# Designing a nanobody against a DprA winged helix protein

The target is a DprA winged helix domain-containing protein from unclassified Acidobacteriota.

Target sequence: MQAEKPEAEQRNLLVAAALNGSEKKLYELLNTEEPLVIDDIVERSGLNSSEVLATLFTLEMKGIIRQLPGKQFSKVLL

Starting nanobody, numbered sequentially rather than by an antibody scheme: QVQLVESGGGLVQAGDSLTLSCAASGRTDYIIVVGWFRQHPGKEREFVASISWIGGTTYYADSVKGRFTISRDDVKNMVYLQMNSLKPEDTAVYYCAAVLPRTEGDVRRLFLYWGQGTQVTVSS

Computed backbone of the complex, before any changes:
Amino acid sequence: MQAEKPEAEQRNLLVAAALNGSEKKLYELLNTEEPLVIDDIVERSGLNSSEVLATLFTLEMKGIIRQLPGKQFSKVLL
Amino acid sequence: QVQLVESGGGLVQAGDSLTLSCAASGRTDYIIVVGWFRQHPGKEREFVASISWIGGTTYYADSVKGRFTISRDDVKNMVYLQMNSLKPEDTAVYYCAAVLPRTEGDVRRLFLYWGQGTQVTVSS
Repeated sequence: MQAEKPEAEQRNLLVAAALNGSEKKLYELLNTEEPLVIDDIVERSGLNSSEVLATLFTLEMKGIIRQLPGKQFSKVLL
Repeated sequence: QVQLVESGGGLVQAGDSLTLSCAASGRTDYIIVVGWFRQHPGKEREFVASISWIGGTTYYADSVKGRFTISRDDVKNMVYLQMNSLKPEDTAVYYCAAVLPRTEGDVRRLFLYWGQGTQVTVSS
């Protein structure tokens, strides 16, 4: 029987705690498996395009998301 | 990789203040966030406070809000936890933790690093 993996939860908690409101919203929309294009992020987040772009830039600077070919974004693998 | 070394723990009386320090060395430019966790005897580590490296966003557990303050000195790569109005319930081993990315081949992953901990004991 495999023990619970609390270290992953602790890491994820710290990452989430490092984000302000808009950053957290976009980070929680993104995932590691299926990258999203900017248009989808704008639609799902309800934020305007310029706020999405600025927020994605900040998340990239923080090192917790990455840009992929085709204007797609995903979380850094955990 | 990063190394984290806590200091400043000790035995104090209820109502006292204490400042914990976390010295970071190694690949500190890549740190995303640093936090403090604490572990009460027989319990799992619980979150206390955190500060983002970029933006300086702070976050606190409800049990310490208004009493504890996290801050950093990015020149010295130090993170501090100022603990005021200490209670016996704050007795625990306090751990510094940091999240950094590492690139392994073409893959970028997030890793959690821990210090060895510092004991804080608050007597009633």

All structures and effects described here are computed predictions, not measurements, and real binding may differ.

1. Where Thr57Phe is made in CDR2, the binder's predicted affinity is preserved. Threonine rests against the target's Ala18, while the larger phenylalanine also reaches Leu19 and Asn20 in the adjoining loop. The wider contact brings no clear benefit here, so the starting design remains the parent sequence, the one on which the next mutant is built.

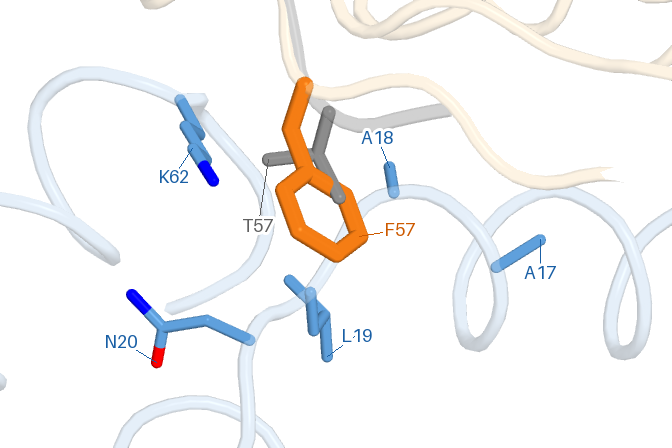
Thr57Phe, with the old side chain in gray, the new one in orange, and target residues including Ala18, Leu19 and Asn20 in blue. These views use one predicted model apiece and draw its polar contacts as dashes; a bond that most other predictions lack is treated as absent in the text.

2. For Val107Ile in CDR3, the computed effect is unfavorable for binding. Both side chains are branched and hydrophobic, and both lie against the target's Leu77, so the contacts do not explain the loss. Valine stays.

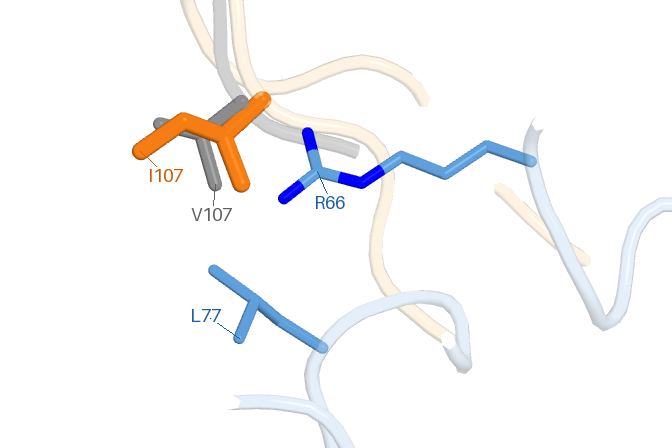
Val107Ile beside target residues Arg66 and Leu77.

3. Following Leu110Ser in CDR3, the binder is predicted to bind far more weakly. Leucine nestles against the target's Val76 and Leu78, and its backbone hydrogen-bonds to that of Leu77. The serine mutant cannot be placed reliably on the target and is dropped. A small polar side chain probably lacks the hydrophobic packing that supports this backbone pairing.

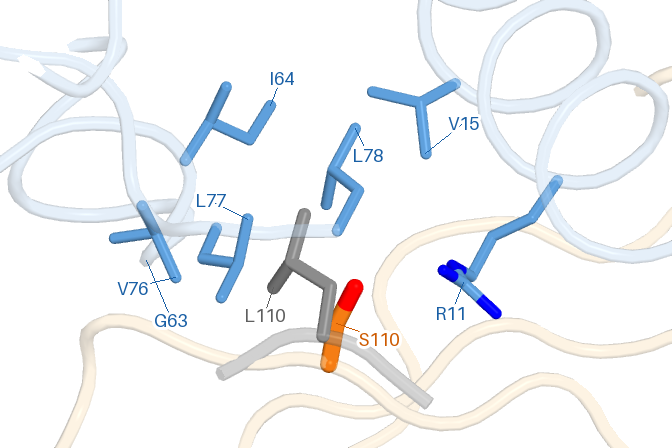
Leu110Ser with target residues including Val76, Leu77 and Leu78.

4. Should the binder carry Leu112Phe in CDR3, its affinity is expected to fall sharply. Leucine lies along a target helix, against Glu7, Gln10 and Arg11, whereas the mutant has no dependable binding position. A broad, rigid ring may not fit where the branched chain does, and leucine is retained.

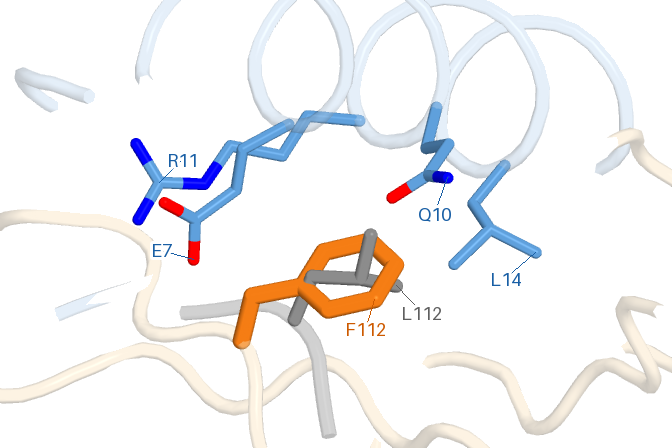
Leu112Phe near the target's Glu7, Gln10, Arg11 and Leu14.

5. After Pro101Val in CDR3, the binder is predicted to hold the target more tightly than the parent sequence does. Proline only grazes the target's Gly63, and valine grazes both Gly63 and Val76. Such faint contacts explain little, though releasing proline's backbone constraint may let the loop settle better. This mutant becomes the parent sequence.

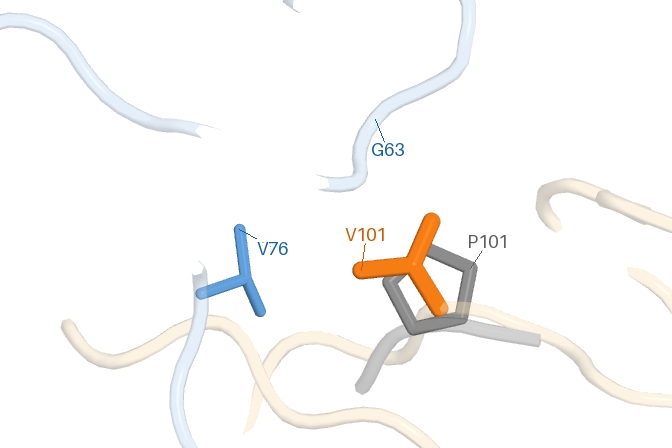
Pro101Val with the target's Gly63 and Val76.

6. With Ile54Trp in CDR2, modelled affinity is essentially unchanged. Isoleucine contacts the target's Lys62, and tryptophan adds Leu19 and Ile64, but the binder's Thr57 loses its contact with target Ala18. The gain and loss may cancel, and the substitution is not kept.

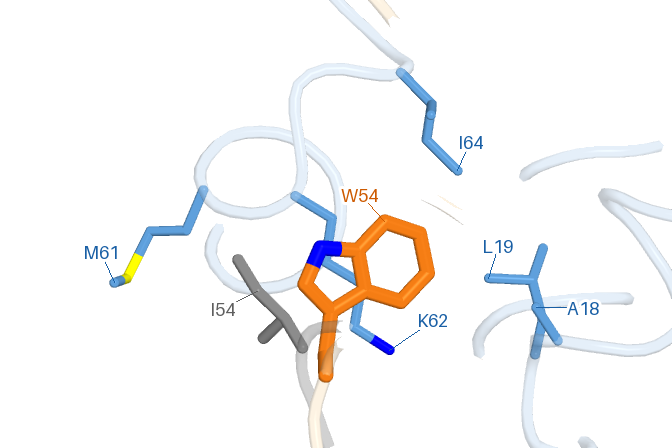
Ile54Trp among target residues including Leu19, Lys62 and Ile64.

7. For Val33Leu in CDR1 together with Ser52Ile and Thr57Gly in CDR2, the predicted effect is strongly unfavorable. All three original residues touch the target's Ala18, and the valine also meets its Leu14. No trustworthy complex emerges for the mutant, which is discarded. Two larger side chains may crowd the helix while glycine removes support, but no single substitution can be blamed.

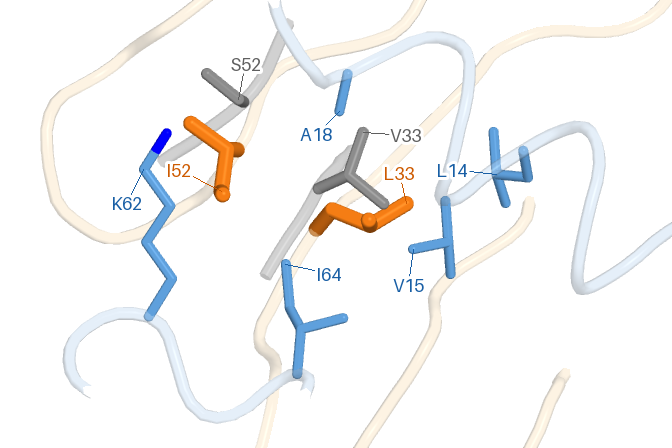
Val33Leu and Ser52Ile near target residues including Leu14, Val15 and Ala18.

8. Following Ile32Val in CDR1, the binder is expected to bind more strongly. The shorter side chain keeps its contact with the target's Ile64, and the binder's Val101 now sits firmly against target Gly63. Trimming one carbon plausibly lets the neighboring loop approach more closely. Val32 joins the parent sequence.

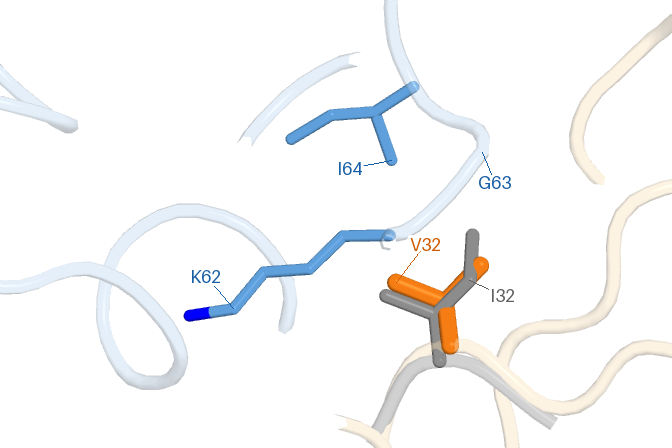
Ile32Val beside the target's Lys62, Gly63 and Ile64.

9. Should this updated binder carry Ile54Trp, its affinity is predicted to hold steady. This time tryptophan extends the contact from the target's Lys62 to Thr58 and Met61 on the same helix. The binder's Phe47 picks up target Ala17, but its Thr57 again loses target Ala18. This looks like another even trade, and the parent sequence stands.

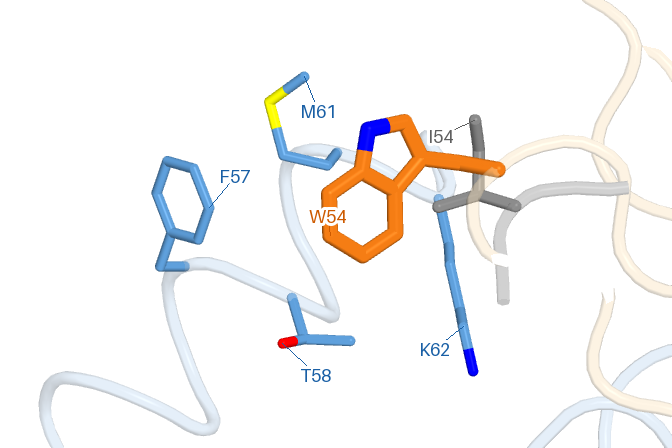
Ile54Trp with the target's Phe57, Thr58, Met61 and Lys62.

10. After Arg108Asp in CDR3, the modelled binder holds on about as tightly as the parent sequence does. Aspartate keeps the backbone hydrogen bond to the target's Leu77, adds packing against Arg66 and Val76, and forms a salt bridge with Arg66. The cost of stripping water from both charges may offset their attraction. Arginine stays.

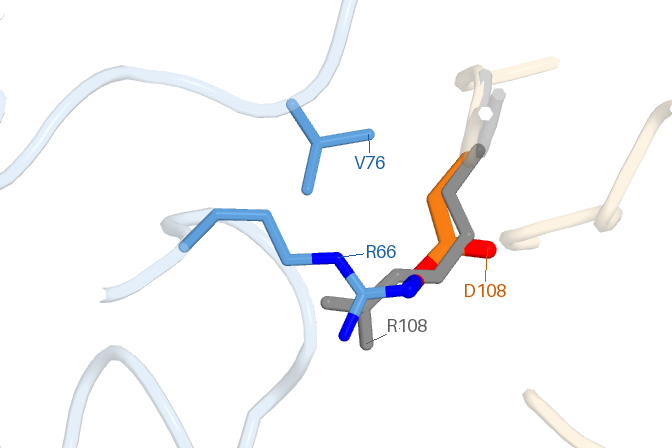
Arg108Asp beside target residues Arg66 and Val76.

11. Where Val99Ile is made in CDR3, predicted affinity drops steeply. Either residue contacts the target's Arg11, Leu14 and Val15, but the surroundings shift. The binder's Phe37, Phe47 and Thr57 lose target Gln10, Leu14 and Ala18, respectively. Meanwhile, binder Phe47 gains target Ala17, and binder Tyr59 gains target Ala18 and a hydrogen bond to the Leu19 backbone. The extra carbon may act as a wedge in a full space, and valine is kept.

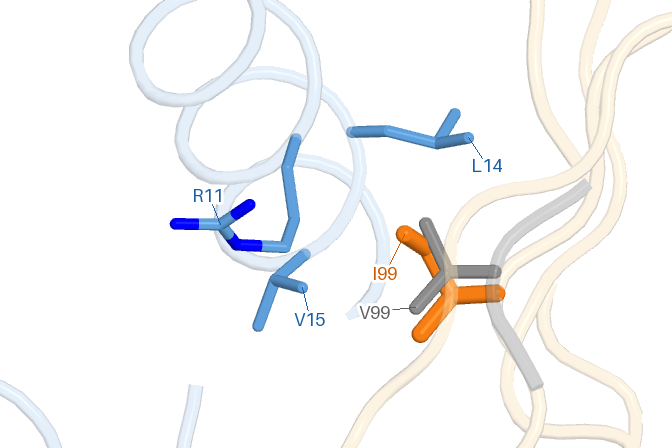
Val99Ile with the target's Arg11, Leu14 and Val15.

12. For Ile54Trp and Thr57Phe in CDR2 combined with Phe111Tyr in CDR3, the computed effect is favorable for binding. Position 54 expands from the target's Lys62 to its Phe57, Thr58 and Met61 as well. The binder's own Phe57 holds target Ala18 and adds Leu19 and Asn20, while position 111 makes no lasting contact before or after. In the framework, Phe47 gains target Ala17 and Phe37 loses target Gln10. Phenylalanine may preserve the contact that threonine lost alongside tryptophan, but the tyrosine could also contribute indirectly. All three enter the parent sequence.

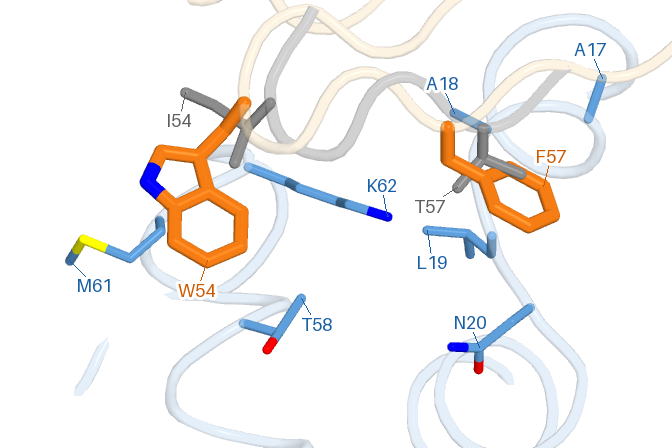
Thr57Phe and Ile54Trp with target residues including Ala18, Leu19, Asn20, Thr58, Met61 and Lys62.

13. Following the reversion Val101Pro, the binder is predicted to bind much more weakly. Valine's firm contact with target Gly63 fades to a light touch. The binder's Tyr30 loses its hydrogen bond to the target's Met61 backbone, and Trp54 loses target Thr58, although Phe37 regains target Gln10. Proline's effect seems to spread to neighboring loops, so valine remains.

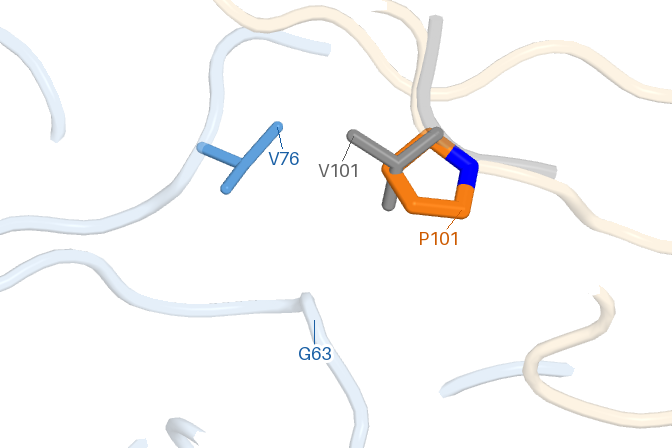
Val101Pro near target residues Gly63 and Val76.

14. Should the binder carry Phe57Ser in CDR2, its affinity is expected to fall. The ring covers the target's Ala18, Leu19 and Asn20, whereas serine merely brushes Ala18 and Lys62. Since threonine and phenylalanine performed alike in the starting design, this coverage may matter mainly once Trp54 is present. Phenylalanine is retained.

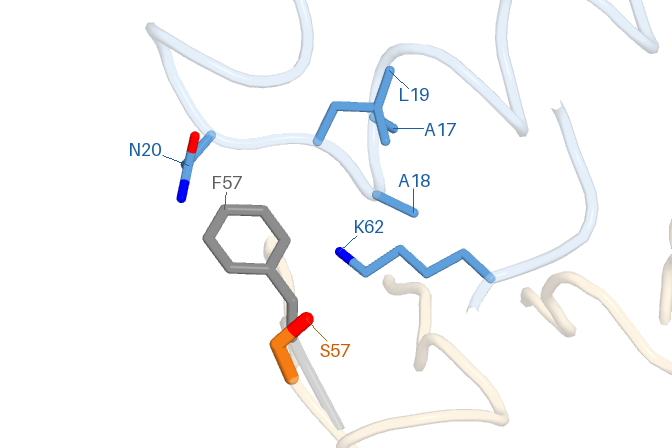
The binder's Phe57Ser with target residues including Ala18, Leu19, Asn20 and Lys62.

15. After Gly35Asn in CDR1, the binder is predicted to hold on far more loosely than the parent sequence does. Glycine lies just within reach of the target's Leu14, but the mutant docks differently, with asparagine skimming target Met61. The original arrangement probably has no room for this polar side chain, and glycine stays.

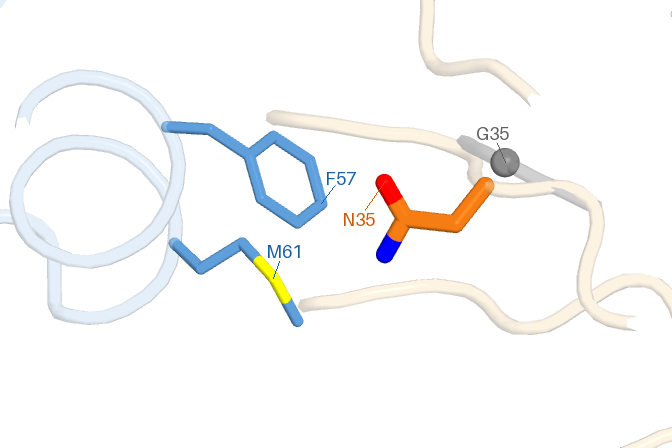
Gly35Asn with the target's Phe57 and Met61, the old binder overlaid on the new pose.

16. Where Ala97Trp is made in CDR3, computed affinity falls a long way. Alanine scarcely reaches the target's Leu14, while tryptophan presses against it. Binder Leu112 also gains that leucine, and Leu110 gains packing and a hydrogen bond with target Arg11. However, binder Val33 loses target Leu14, and Phe47 loses target Leu13 and Ala17. The bulky ring appears to push the helix from its seat, and the mutant is set aside.

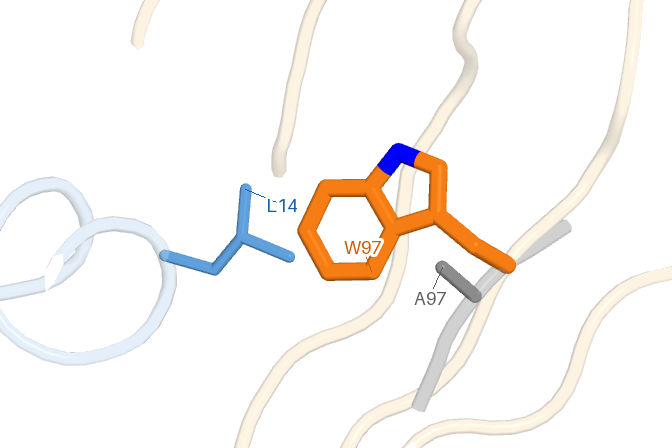
Ala97Trp beside the target's Leu14.

17. For Ser50Leu in CDR2 with Arg109Tyr and Leu110Ile in CDR3, the expected effect is highly unfavorable. In the parent sequence, Ser50 lightly touches target Leu14 and Ala17, and Arg109 rests on target Leu77 and hydrogen-bonds to the Leu78 backbone. Leu110 contacts target Ile64, Val76 and Leu78 while pairing backbones with Leu77. The mutant's placement is too uncertain to interpret. Crowding at the helix or a disturbed CDR3 could be responsible, and none of the three is kept.

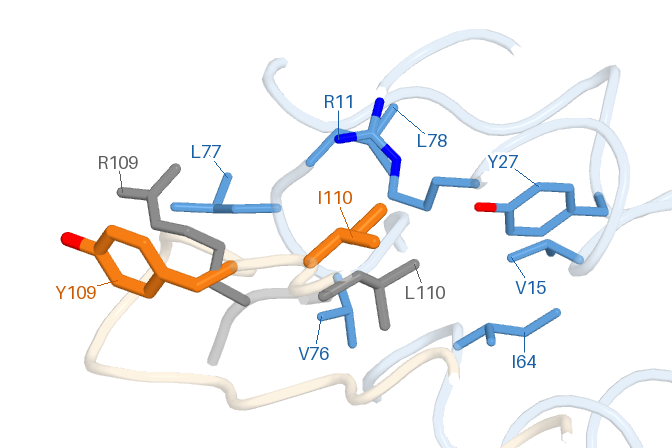
Leu110Ile and Arg109Tyr laid onto the earlier design's pose, near target residues including Ile64, Val76, Leu77 and Leu78.

18. Following Val99Ile in the current parent sequence, the binder is predicted to bind far more weakly. Contacts with the target's Arg11, Leu14 and Val15 persist, but binder Leu110 loses target Ile64. A large loss in two backgrounds suggests that this site has room for valine and little more, so valine stays.

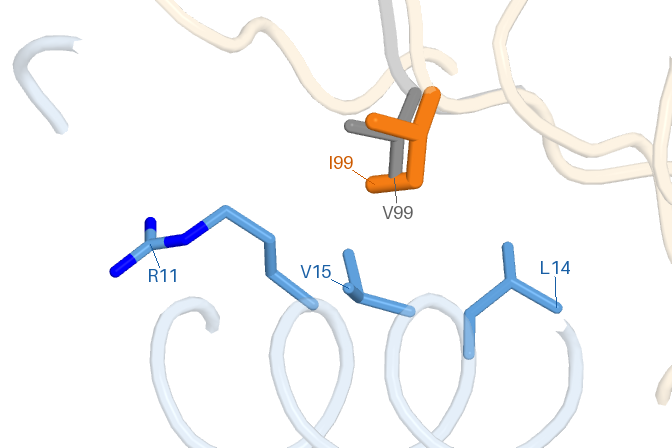
Val99Ile beside target residues Arg11, Leu14 and Val15.

The best design overall is mutant 12, which carries Ile32Val, Ile54Trp, Thr57Phe, Pro101Val and Phe111Tyr. It is predicted to bind far better than the starting nanobody, and its interface is modelled with confidence.

Final sequence: QVQLVESGGGLVQAGDSLTLSCAASGRTDYIVVVGWFRQHPGKEREFVASISWWGGFTYYADSVKGRFTISRDDVKNMVYLQMNSLKPEDTAVYYCAAVLVRTEGDVRRLYLYWGQGTQVTVSS

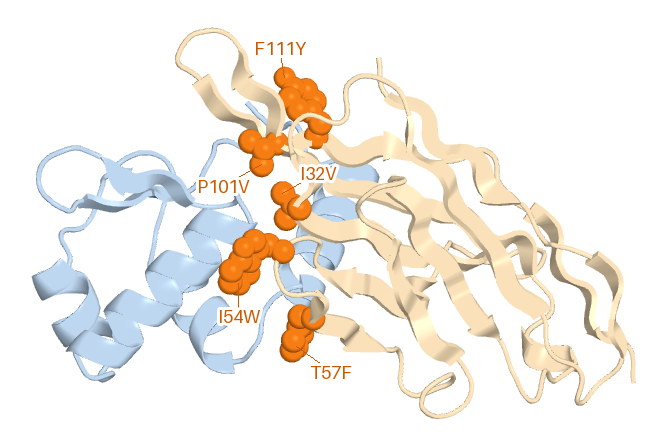
The final complex, with the target in pale blue, the binder in pale orange, and side chains that differ from the start as orange spheres.

## What this target wants from a binder

The predictions favor a snug, mostly hydrophobic cradle for the target's helical stretch from Glu7 to Ala18. The binder supplies it through Val33, Ser52, Tyr59, Val99 and Leu112, with the framework aromatics Phe37, Phe47 and Trp114. Added bulk here fares badly: glycine is preferred to asparagine at 35, alanine to tryptophan at 97, valine to isoleucine at 99, and leucine to phenylalanine at 112.

At the target's Val76 to Leu78, they favor backbone pairing through binder positions 108 and 110, supported by Val107, Arg109 and the hydrophobic side chain of Leu110. Position 108 accepts either arginine or aspartate, while serine at 110 and isoleucine at 107 are disfavored.

Around the target's Gly63 and Ile64, the preference is for compact valines at binder positions 32 and 101, with Tyr30 hydrogen-bonding nearby. Proline at 101 is best avoided. Larger rings find room in CDR2, where Trp54 and Phe57 are each neutral alone but improve predicted binding as a set with Tyr111. Throughout, extra contacts alone do not ensure a predicted gain, especially when they displace the packing around the target's Leu14.